Reading a three-helix minibinder against a DUF465 domain protein, one substitution at a time

The target is a DUF465 domain-containing protein from Bergeyella porcorum, and the sequence shown may be one domain of it. The binder is an 83-residue minibinder.

Target sequence: MCDINTKFRLHQDKINTLRAHYPRFERIYTEYEMMEQQFSLLENSDETLALPDDFINAIALQISYLEDEIEDWLLEERD

Starting binder sequence: SKVEEFVEAFQQLVSSIKRIIEKGGFSEKAKEAIEDAIEGATEAMEEELEGEDGNESDSDIITFIILLSLNLLQAFLQALRAQ

This is the structural model for those sequences.
Amino acid sequence: MCDINTKFRLHQDKINTLRAHYPRFERIYTEYEMMEQQFSLLENSDETLALPDDFINAIALQISYLEDEIEDWLLEERD
Amino acid sequence: SKVEEFVEAFQQLVSSIKRIIEKGGFSEKAKEAIEDAIEGATEAMEEELEGEDGNESDSDIITFIILLSLNLLQAFLQALRAQ
Repeated sequence: MCDINTKFRLHQDKINTLRAHYPRFERIYTEYEMMEQQFSLLENSDETLALPDDFINAIALQISYLEDEIEDWLLEERD
Repeated sequence: SKVEEFVEAFQQLVSSIKRIIEKGGFSEKAKEAIEDAIEGATEAMEEELEGEDGNESDSDIITFIILLSLNLLQAFLQALRAQ
């Protein structure tokens, strides 16, 4: 099902701490949520049937890069 | 580099949108609005990359590129839904 919004669910406490302490991470995570919401709405819409794969893939690529960035923050020892 | 990855993703999004509007189905006014949004976002990104002289981190540049992509995506989707 649509589990993309739950990718980091086991890390939410650390994510909330990072967001509170690091303005750069707050921007990164906010933009990730915005992009994910747009992608989810697009995938759940009949409009997706008319859109080519390279459009969908371009959005998915940005999301993947944002997830890699978030994962790097989660692996760092940041208090 | 991560900046280059996000630039590549932005450019892929732009290229895809251009291909979609060239296939037809959009009014000339909608097509012009989307092309203007693309031009504005591309200029803003190029200016951001050229302005890197020690005042911005890669993270700041990356979040700016994503903001441009989000604005462009929202503009395109609004035009698409108006069709």

All the structures here are computer models, and the binding effects are predictions scored from those modelled interfaces, not measurements.

What happens if three residues along the binder's first helix change together: Glu5 to Met, Phe6 to Tyr and Ile20 to Gln? In the starting design, the first reference, Glu5 lies against the target's Tyr65, Phe6 against Tyr65 and Leu66, and Ile20 against Pro52 and Phe55. Predicted affinity is far lower, and the starting design remains the reference. The model no longer settles on a reliable placement, so there are no new contacts to read. Two of the changes add polarity to side chains that face largely apolar target residues, which may contribute, but the three effects can't be separated.

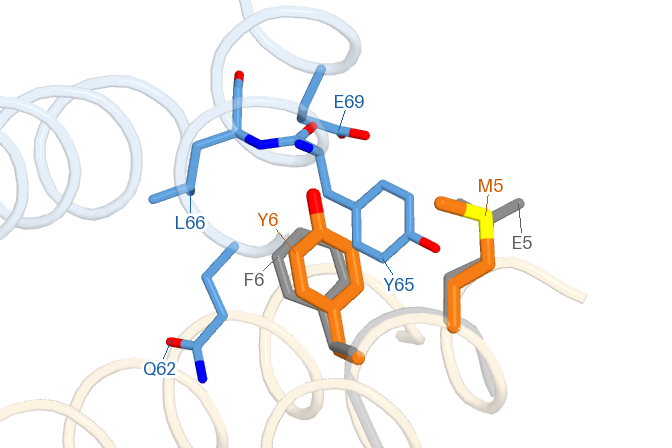
Close-up of Phe6 to Tyr and Glu5 to Met, with the variant laid onto the earlier design's pose; the old side chains are gray, the new ones orange, and the target's Gln62, Tyr65, Leu66 and Glu69 blue. Throughout, dashed lines are the polar contacts of just the one model drawn; the text counts only contacts that most of the models share.

What if Glu5, on helix 1, changes alone, to Asn? Its contact in the reference is with the target's Tyr65. Here the modelled interface improves, and this variant becomes the new reference. Asn5 still rests on Tyr65, so the contact list doesn't explain the gain. One possibility is charge: the target carries acidic Glu69 and Asp72 near this end of the helix, and Asn removes a negative charge from the binder.

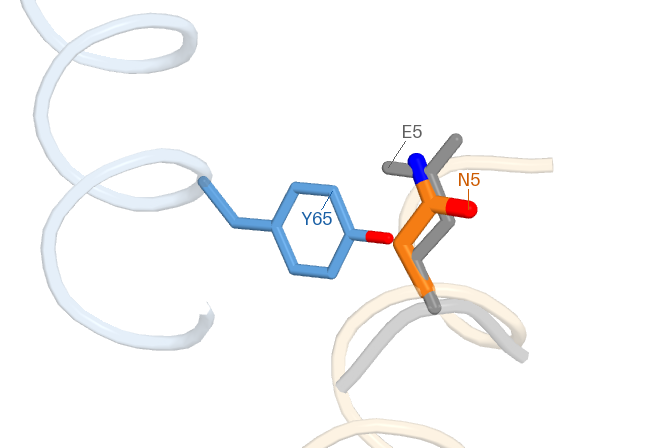
Close-up of Glu5 to Asn beside the target's Tyr65.

Does the charge at position 19 matter? The substitution is Arg19 to His, also on helix 1, where Arg19 forms a salt bridge with the target's Asp54. Predicted affinity is about the same, so the reference stays. His19 makes a hydrogen bond to Asp54 in place of the salt bridge, and the binder's Lys2 gains contact with the target's Glu69. Keeping a polar partner for Asp54 is probably enough here.

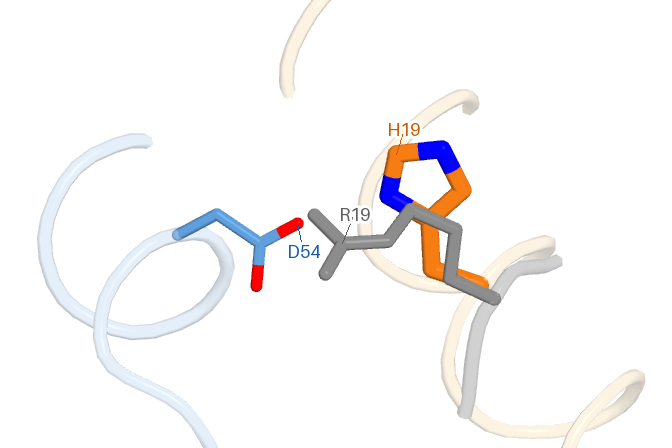
Close-up of Arg19 to His beside the target's Asp54.

How much does the exact shape of an apolar side chain count? This variant combines Phe10 to Leu on helix 1 with Leu77 to Ile on helix 3. Phe10 only grazes the target's Gln62, while Leu77 sits against Leu42. The modelled interface is essentially unchanged, and the reference is kept. Leu10 still grazes Gln62 and Ile77 still covers Leu42, as might be expected when one apolar side chain replaces another.

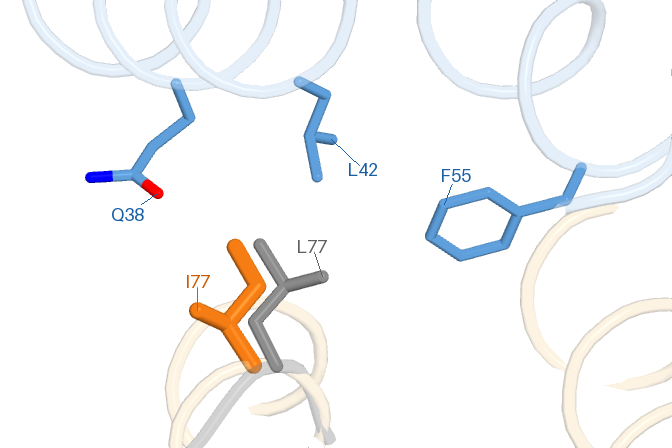
Close-up of Leu77 to Ile, with the target's Gln38, Leu42 and Phe55.

Can larger side chains on helix 1 cover more of the target? Phe6 becomes Trp and Gln12 becomes Met. Phe6 touches the target's Tyr65 and Leu66; Gln12 makes slight contact with Ala58 and Leu61. Predicted affinity is lower, and the reference holds. Yet both new side chains reach their surroundings well: Trp6 adds Gln62 to its contacts, and Met12 lies firmly on Ala58 and Leu61. The losses come elsewhere, where Ala9 leaves Leu61 and Thr63 gives up its hydrogen bond to Arg27 and its contact with Ile28. The added bulk may be disturbing its neighbours, though the pair doesn't show which substitution is responsible.

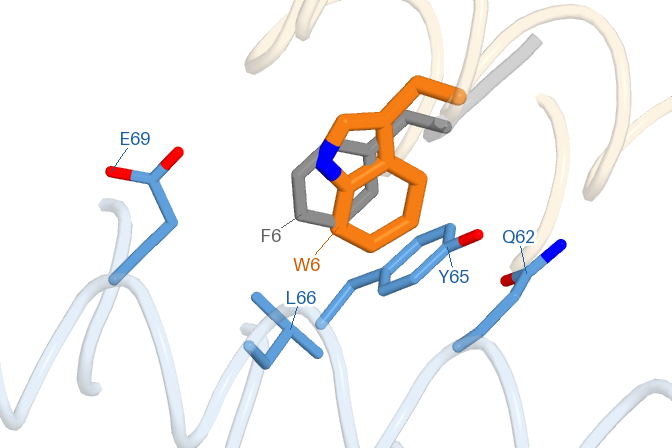
Close-up of Phe6 to Trp, with the target's Gln62, Tyr65, Leu66 and Glu69.

What if polar groups replace two large apolar ones, Phe6 to Lys on helix 1 and Leu73 to His on helix 3? Phe6 covers the target's Tyr65 and Leu66, and Leu73 lies among Gln38, Phe55 and Ile59. The modelled interface deteriorates badly, so the reference doesn't move. No dependable pose emerges, and the new contacts can't be described. Exchanging apolar surface for polar groups at both sites is a plausible cause, with the share of each unknown.

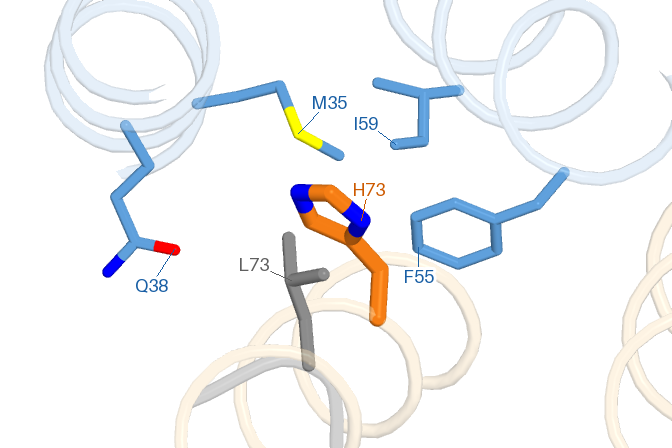
Close-up of Leu73 to His, with the target's Met35, Gln38, Phe55 and Ile59.

What follows from trimming one helix and enlarging the other, with Leu13 to Val on helix 1 and Thr63 to Tyr on helix 3? Leu13 rests on the target's Phe55 and Ala58. Thr63 hydrogen-bonds to Arg27 and also touches Ile28 and Glu31. Predicted affinity falls a long way, and the reference stands. The pose shifts: Val13 now meets Ala58 and Ile59, while Tyr63 keeps Arg27 and Glu31 but not Ile28. A large aromatic ring may fit poorly where Thr sat, but this pair alone can't assign the blame.

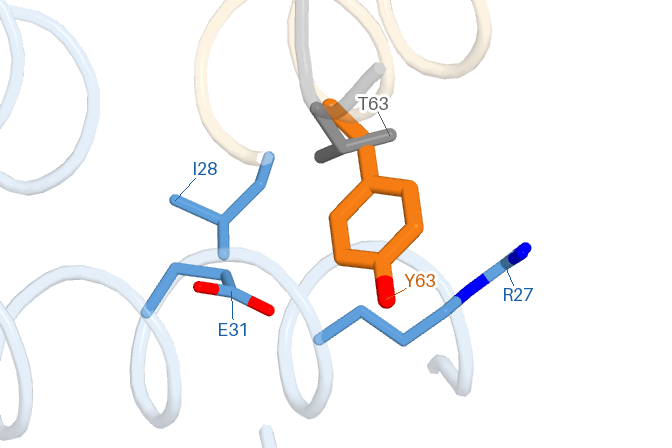
Close-up of Thr63 to Tyr, with the target's Arg27, Ile28 and Glu31.

Is there room for a longer polar side chain at position 69? Ser69, on helix 3, hydrogen-bonds to the target's Gln62, and the substitution is Ser69 to Asn. The result is a lower predicted affinity, with the reference unchanged. Asn69 keeps the hydrogen bond and even adds contact with Gln62, but Thr63 loses its hydrogen bond to Arg27. The larger side chain perhaps costs more in fit than its extra contact returns.

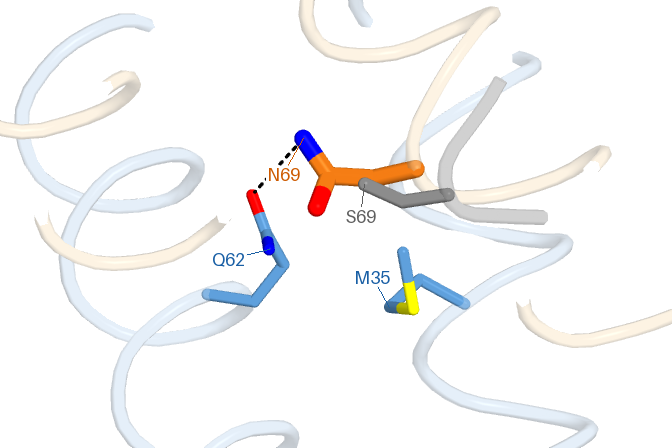
Close-up of Ser69 to Asn, with the target's Met35 and Gln62.

What do three changes along helix 3 do together: Ser59 to Val, Leu67 to Lys and Leu77 to Val? Ser59 lightly touches the target's Arg24 and Ile28, Leu67 is at the margin near Glu31, and Leu77 covers Leu42. Predicted affinity barely moves, and the reference remains. Val59 makes fuller contact with Arg24 and Ile28, Lys67 stays marginal, and Val77 has a looser hold on Leu42. The gain at one site may offset the loss at another, but the net result can't be divided among the three.

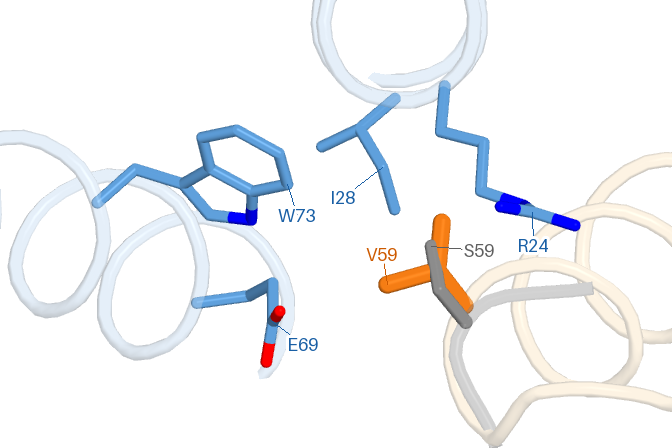
Close-up of Ser59 to Val, with the target's Arg24, Ile28, Glu69 and Trp73.

Can the middle of helix 1 carry a charge? Leu13 becomes Arg, alongside Phe64 to Tyr on helix 3. Leu13 lies on the target's Phe55 and Ala58, whereas Phe64 has only a faint contact with Arg27. The modelled interface is much worse, and the reference is retained. The binder has no trustworthy placement in this model. A positive charge facing apolar Phe55 and Ala58 is the likelier problem, though the second substitution keeps that from being proven.

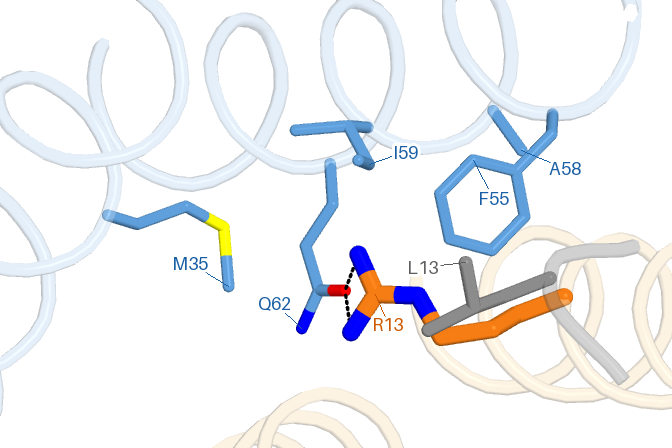
Close-up of Leu13 to Arg, with the target's Met35, Phe55, Ala58, Ile59 and Gln62.

Would more apolar bulk help at the small residues of helix 1? The substitutions are Ala9 to Leu and Ser16 to Leu. Ala9 touches the target's Leu61, Gln62 and Tyr65; Ser16 touches Asp54 and Phe55. Predicted affinity is far lower, leaving the reference in place. Both leucines keep the contacts of the residues they replace, but Leu13 loses Ala58, Ile17 loses Phe55, and Thr63 loses its hydrogen bond to Arg27. This suggests that small side chains let the helix sit close, and that one or both leucines push it away.

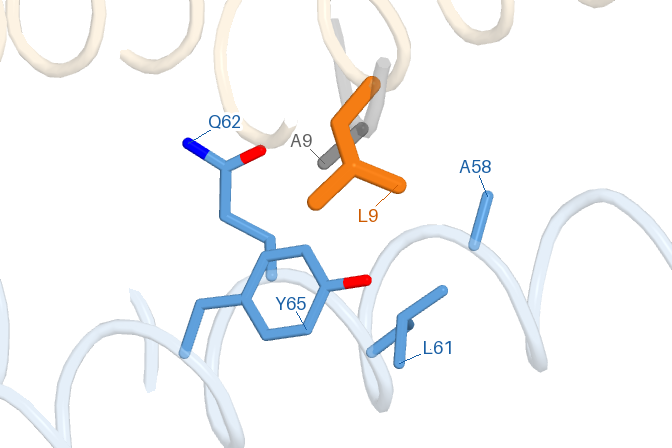
Close-up of Ala9 to Leu, with the target's Ala58, Leu61, Gln62 and Tyr65.

What does a single charge do at position 73? Leu73, on helix 3, rests on the target's Gln38, Phe55 and Ile59, and here it alone changes, to Lys. The modelled interface deteriorates sharply, and the reference survives. The binder adopts a different pose, in which Lys73 forms a salt bridge with Glu47 and touches Leu51. That new salt bridge apparently doesn't repay the loss of an apolar side chain from an apolar site.

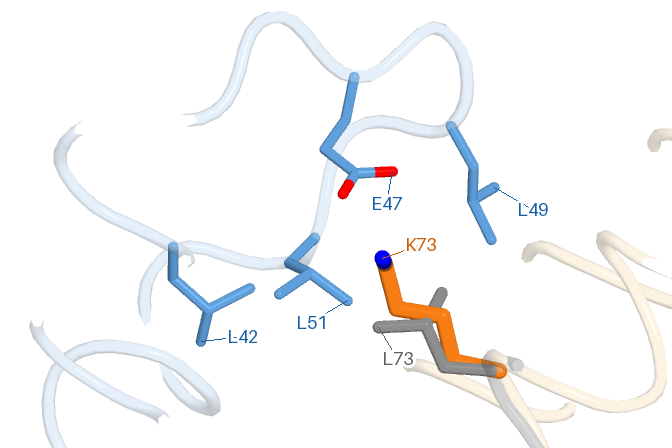
Close-up of Leu73 to Lys, with the old binder laid onto the new pose and the target's Leu42, Glu47, Leu49 and Leu51.

Does an aromatic ring suit position 66? Ile66, on helix 3, touches the target's Glu31 and Leu66, and the substitution is Ile66 to Tyr. Predicted affinity is lower, so the reference carries on. Tyr66 actually touches more, adding Met35 and Gln62. Around it, Leu73 exchanges Gln38 for Met35, Leu77 gains Gln38, and Thr63 loses its hydrogen bond to Arg27 and its contact with Ile28. The larger ring may be displacing neighbours that were better placed before.

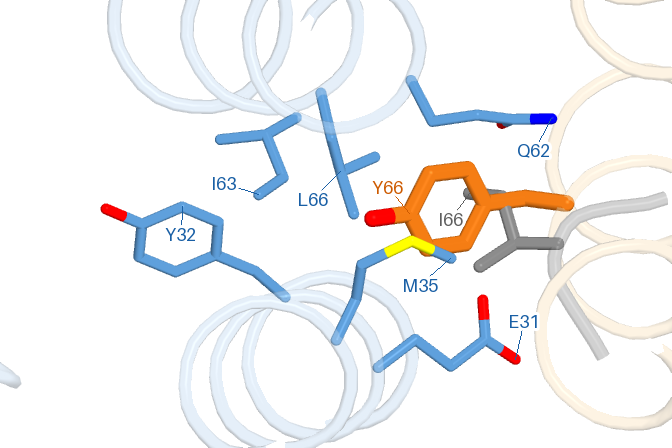
Close-up of Ile66 to Tyr, with the target's Glu31, Tyr32, Met35, Gln62, Ile63 and Leu66.

How does a more flexible apolar chain behave at position 13? Leu13 to Met is the only substitution, on helix 1, where Leu13 covers the target's Phe55 and Ala58. The prediction is about level with the reference, which stays. Met13 has only light contact with Phe55, Ala58 and Gln62. Meanwhile, the side chain of Ser16 gains hydrogen bonds to Asp54 and to the backbone of Phe55, which may compensate for the looser apolar contact.

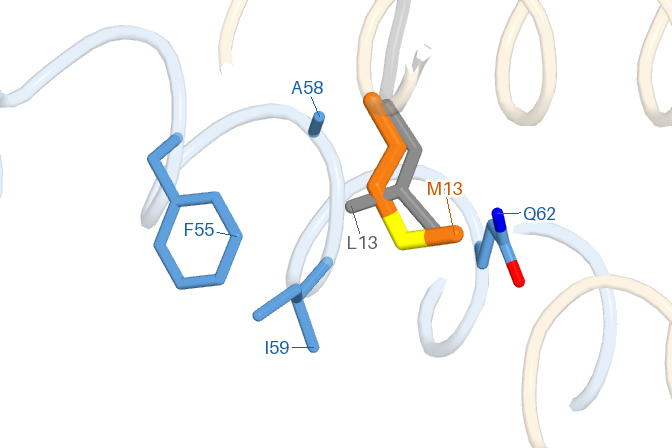
Close-up of Leu13 to Met, with the target's Phe55, Ala58, Ile59 and Gln62.

What if branched residues take both apolar sites, with Leu13 to Ile on helix 1 and Leu77 to Val on helix 3, while Phe10 becomes His? Leu13 covers the target's Phe55 and Ala58, Leu77 covers Leu42, and Phe10 just reaches Gln62. Predicted affinity is higher, and all three substitutions pass into the new reference, joining Asn5. Ile13 now touches Ala58 and Ile59, Val77 keeps Leu42, and His10 remains marginal. Phe6 gains contact with Glu69, and its backbone hydrogen-bonds to Gln62; Lys2 also gains Glu69, while Leu73 loses Gln38. A better apolar fit is possible, but the gain belongs to the trio.

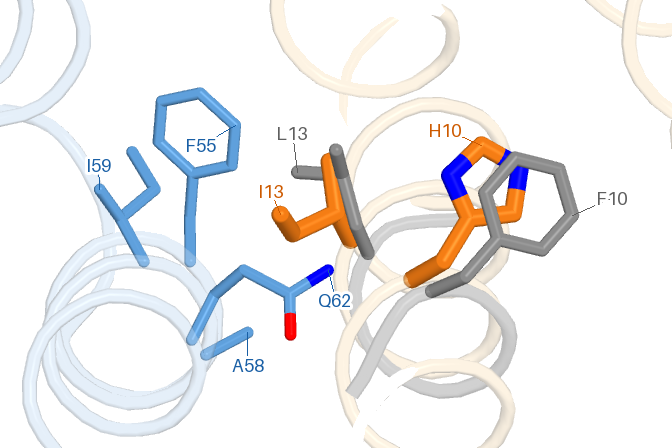
Close-up of Leu13 to Ile and Phe10 to His, with the target's Phe55, Ala58, Ile59 and Gln62.

Can contact be moved from one edge of the interface to another? Ile20 to Ala shortens a helix 1 residue that touches the target's Pro52 and Phe55, while Leu80 to Tyr enlarges a helix 3 residue that barely meets Leu51. The modelled interface is neither clearly better nor worse, and the reference is kept. Ala20 retains only slight contact with Pro52. Tyr80 touches Ala50, Leu51 and Pro52 and hydrogen-bonds to the backbone of Ala50. Gains on one helix may balance losses on the other, as several neighbouring contacts also come and go.

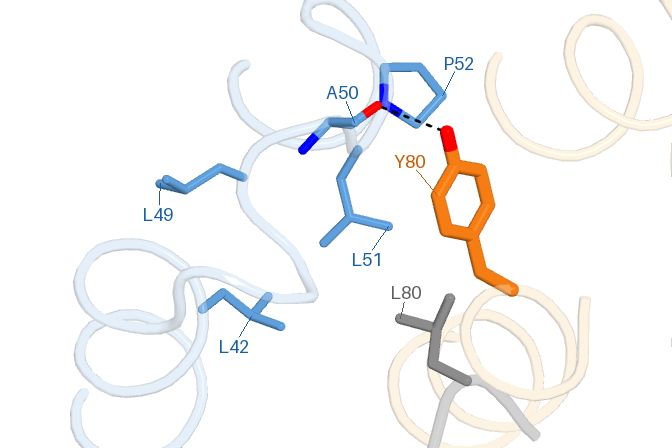
Close-up of Leu80 to Tyr, with the target's Leu42, Leu49, Ala50, Leu51 and Pro52.

What does Thr63 to Tyr do by itself, in the newer reference? Thr63, on helix 3, touches the target's Arg27, Ile28 and Glu31. Predicted affinity is lower, and the reference stays put. Tyr63 meets Arg27 and Glu31 but again misses Ile28. With no other substitution present, the likely reading is that this large, partly polar aromatic side chain suits the site less well than Thr.

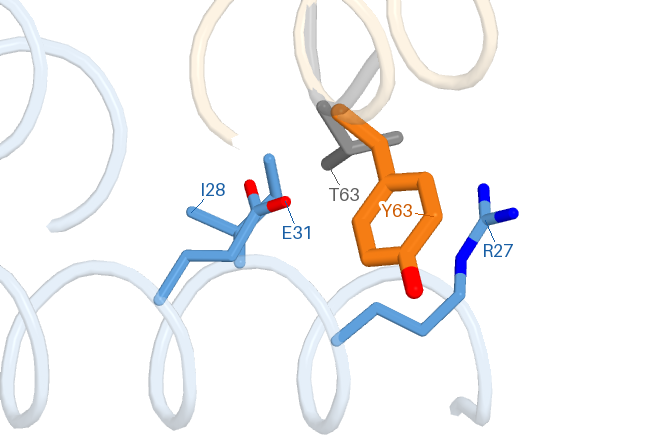
Close-up of Thr63 to Tyr in the newer reference, with the target's Arg27, Ile28 and Glu31.

What if the same position takes Leu, together with a change of apolar shape nearby? The pair is Thr63 to Leu and Leu70 to Ile, both on helix 3. Thr63 touches the target's Arg27, Ile28 and Glu31; Leu70 touches Glu31, Met34 and Met35. The modelled interface improves, and both substitutions enter the reference. Each new side chain keeps all the contacts of the old one. Phe6 gains Leu61 and Gln62 and Ala9 gains Ala58, while Lys2 loses its contact with Glu69 and its salt bridges to Glu69 and Asp72. Extra apolar surface at position 63 may help, but the two effects aren't separated.

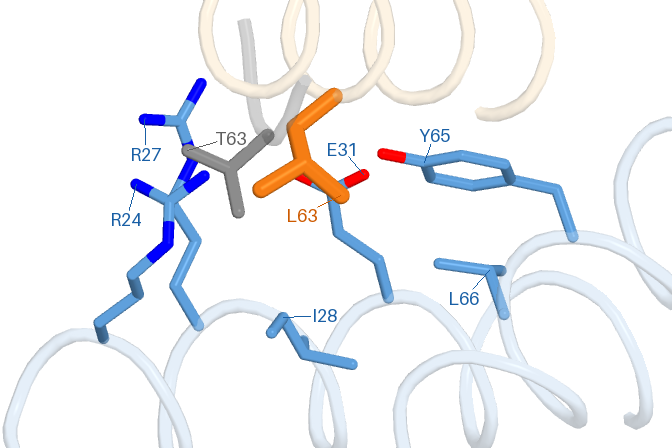
Close-up of Thr63 to Leu, with the target's Arg24, Arg27, Ile28, Glu31, Tyr65 and Leu66.

Does more apolar character help at position 12, or away from the interface? Gln12 on helix 1, which touches the target's Asp54 and Ala58, becomes Ile, and Ala33 on helix 2, which has no steady target contact, also becomes Ile. Predicted affinity is about the same, and the reference doesn't change. Ile12 touches the same two residues, and Ile33 still has no steady contact. Unchanged contacts are consistent with the flat result.

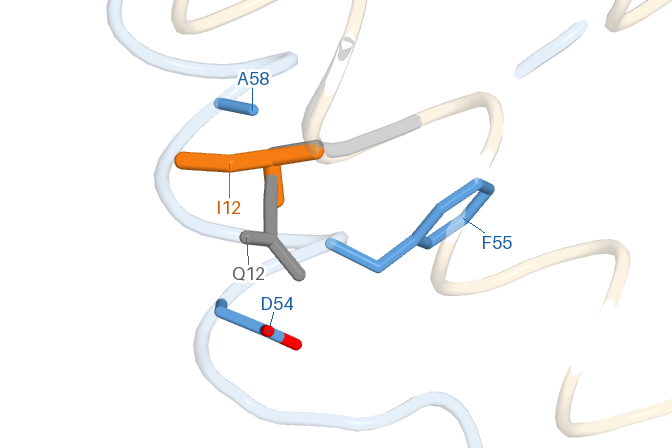
Close-up of Gln12 to Ile, with the target's Asp54, Phe55 and Ala58.

The best design overall is therefore the variant with Leu63 and Ile70, which also carries Asn5, His10, Ile13 and Val77. Its predicted affinity is far higher than that of the starting design, and its modelled interface is confident.

Final binder sequence: SKVENFVEAHQQIVSSIKRIIEKGGFSEKAKEAIEDAIEGATEAMEEELEGEDGNESDSDIILFIILLSINLLQAFVQALRAQ

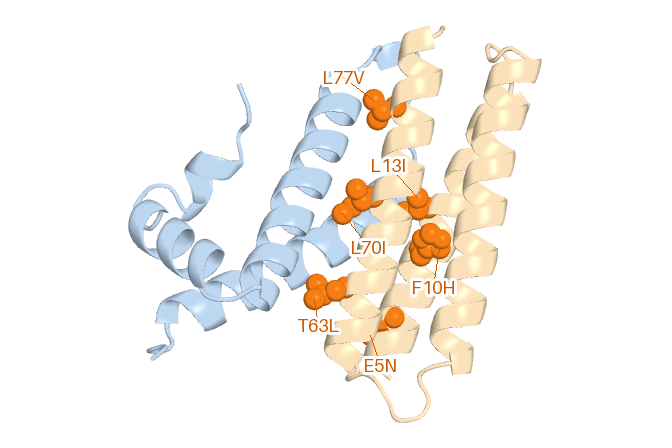
The whole final complex, with the target pale blue, the binder pale orange, and the side chains that differ from the start shown as orange spheres.

What the predictions favor for this target is an apolar core built from two binder helices. On helix 1, position 13 takes Leu, Met or Ile, with Ile part of an improved trio; Arg appears only in a much poorer pair. Ile17 rests on the target's Phe55. Phe6 covers Leu61, Gln62 and Tyr65, and every variant that replaces it scores worse, though always with another substitution present. Positions 9 and 16 seem best kept small, since two leucines there, tested together, do much harm.

On helix 3, position 73 needs an apolar side chain against the target's Met35, Gln38, Phe55 and Ile59: Lys alone is strongly unfavorable. Ile suits position 66 better than Tyr. Position 63 disfavors Tyr and accepts Leu, which arrives with Ile70 in an improved pair. Position 77 accepts Leu, Ile or Val beside Leu42.

Polar residues still have a place around that core. Asp60 pairs with the target's Arg24, Ser59 hydrogen-bonds to Arg24 and Tyr65, and Ser69 hydrogen-bonds to Gln62, where the longer Asn does worse. Near the target's acidic end, Asn5 is favored over Glu. What to avoid is charge within the apolar core, and bulk that gains contacts of its own while costing its neighbours theirs.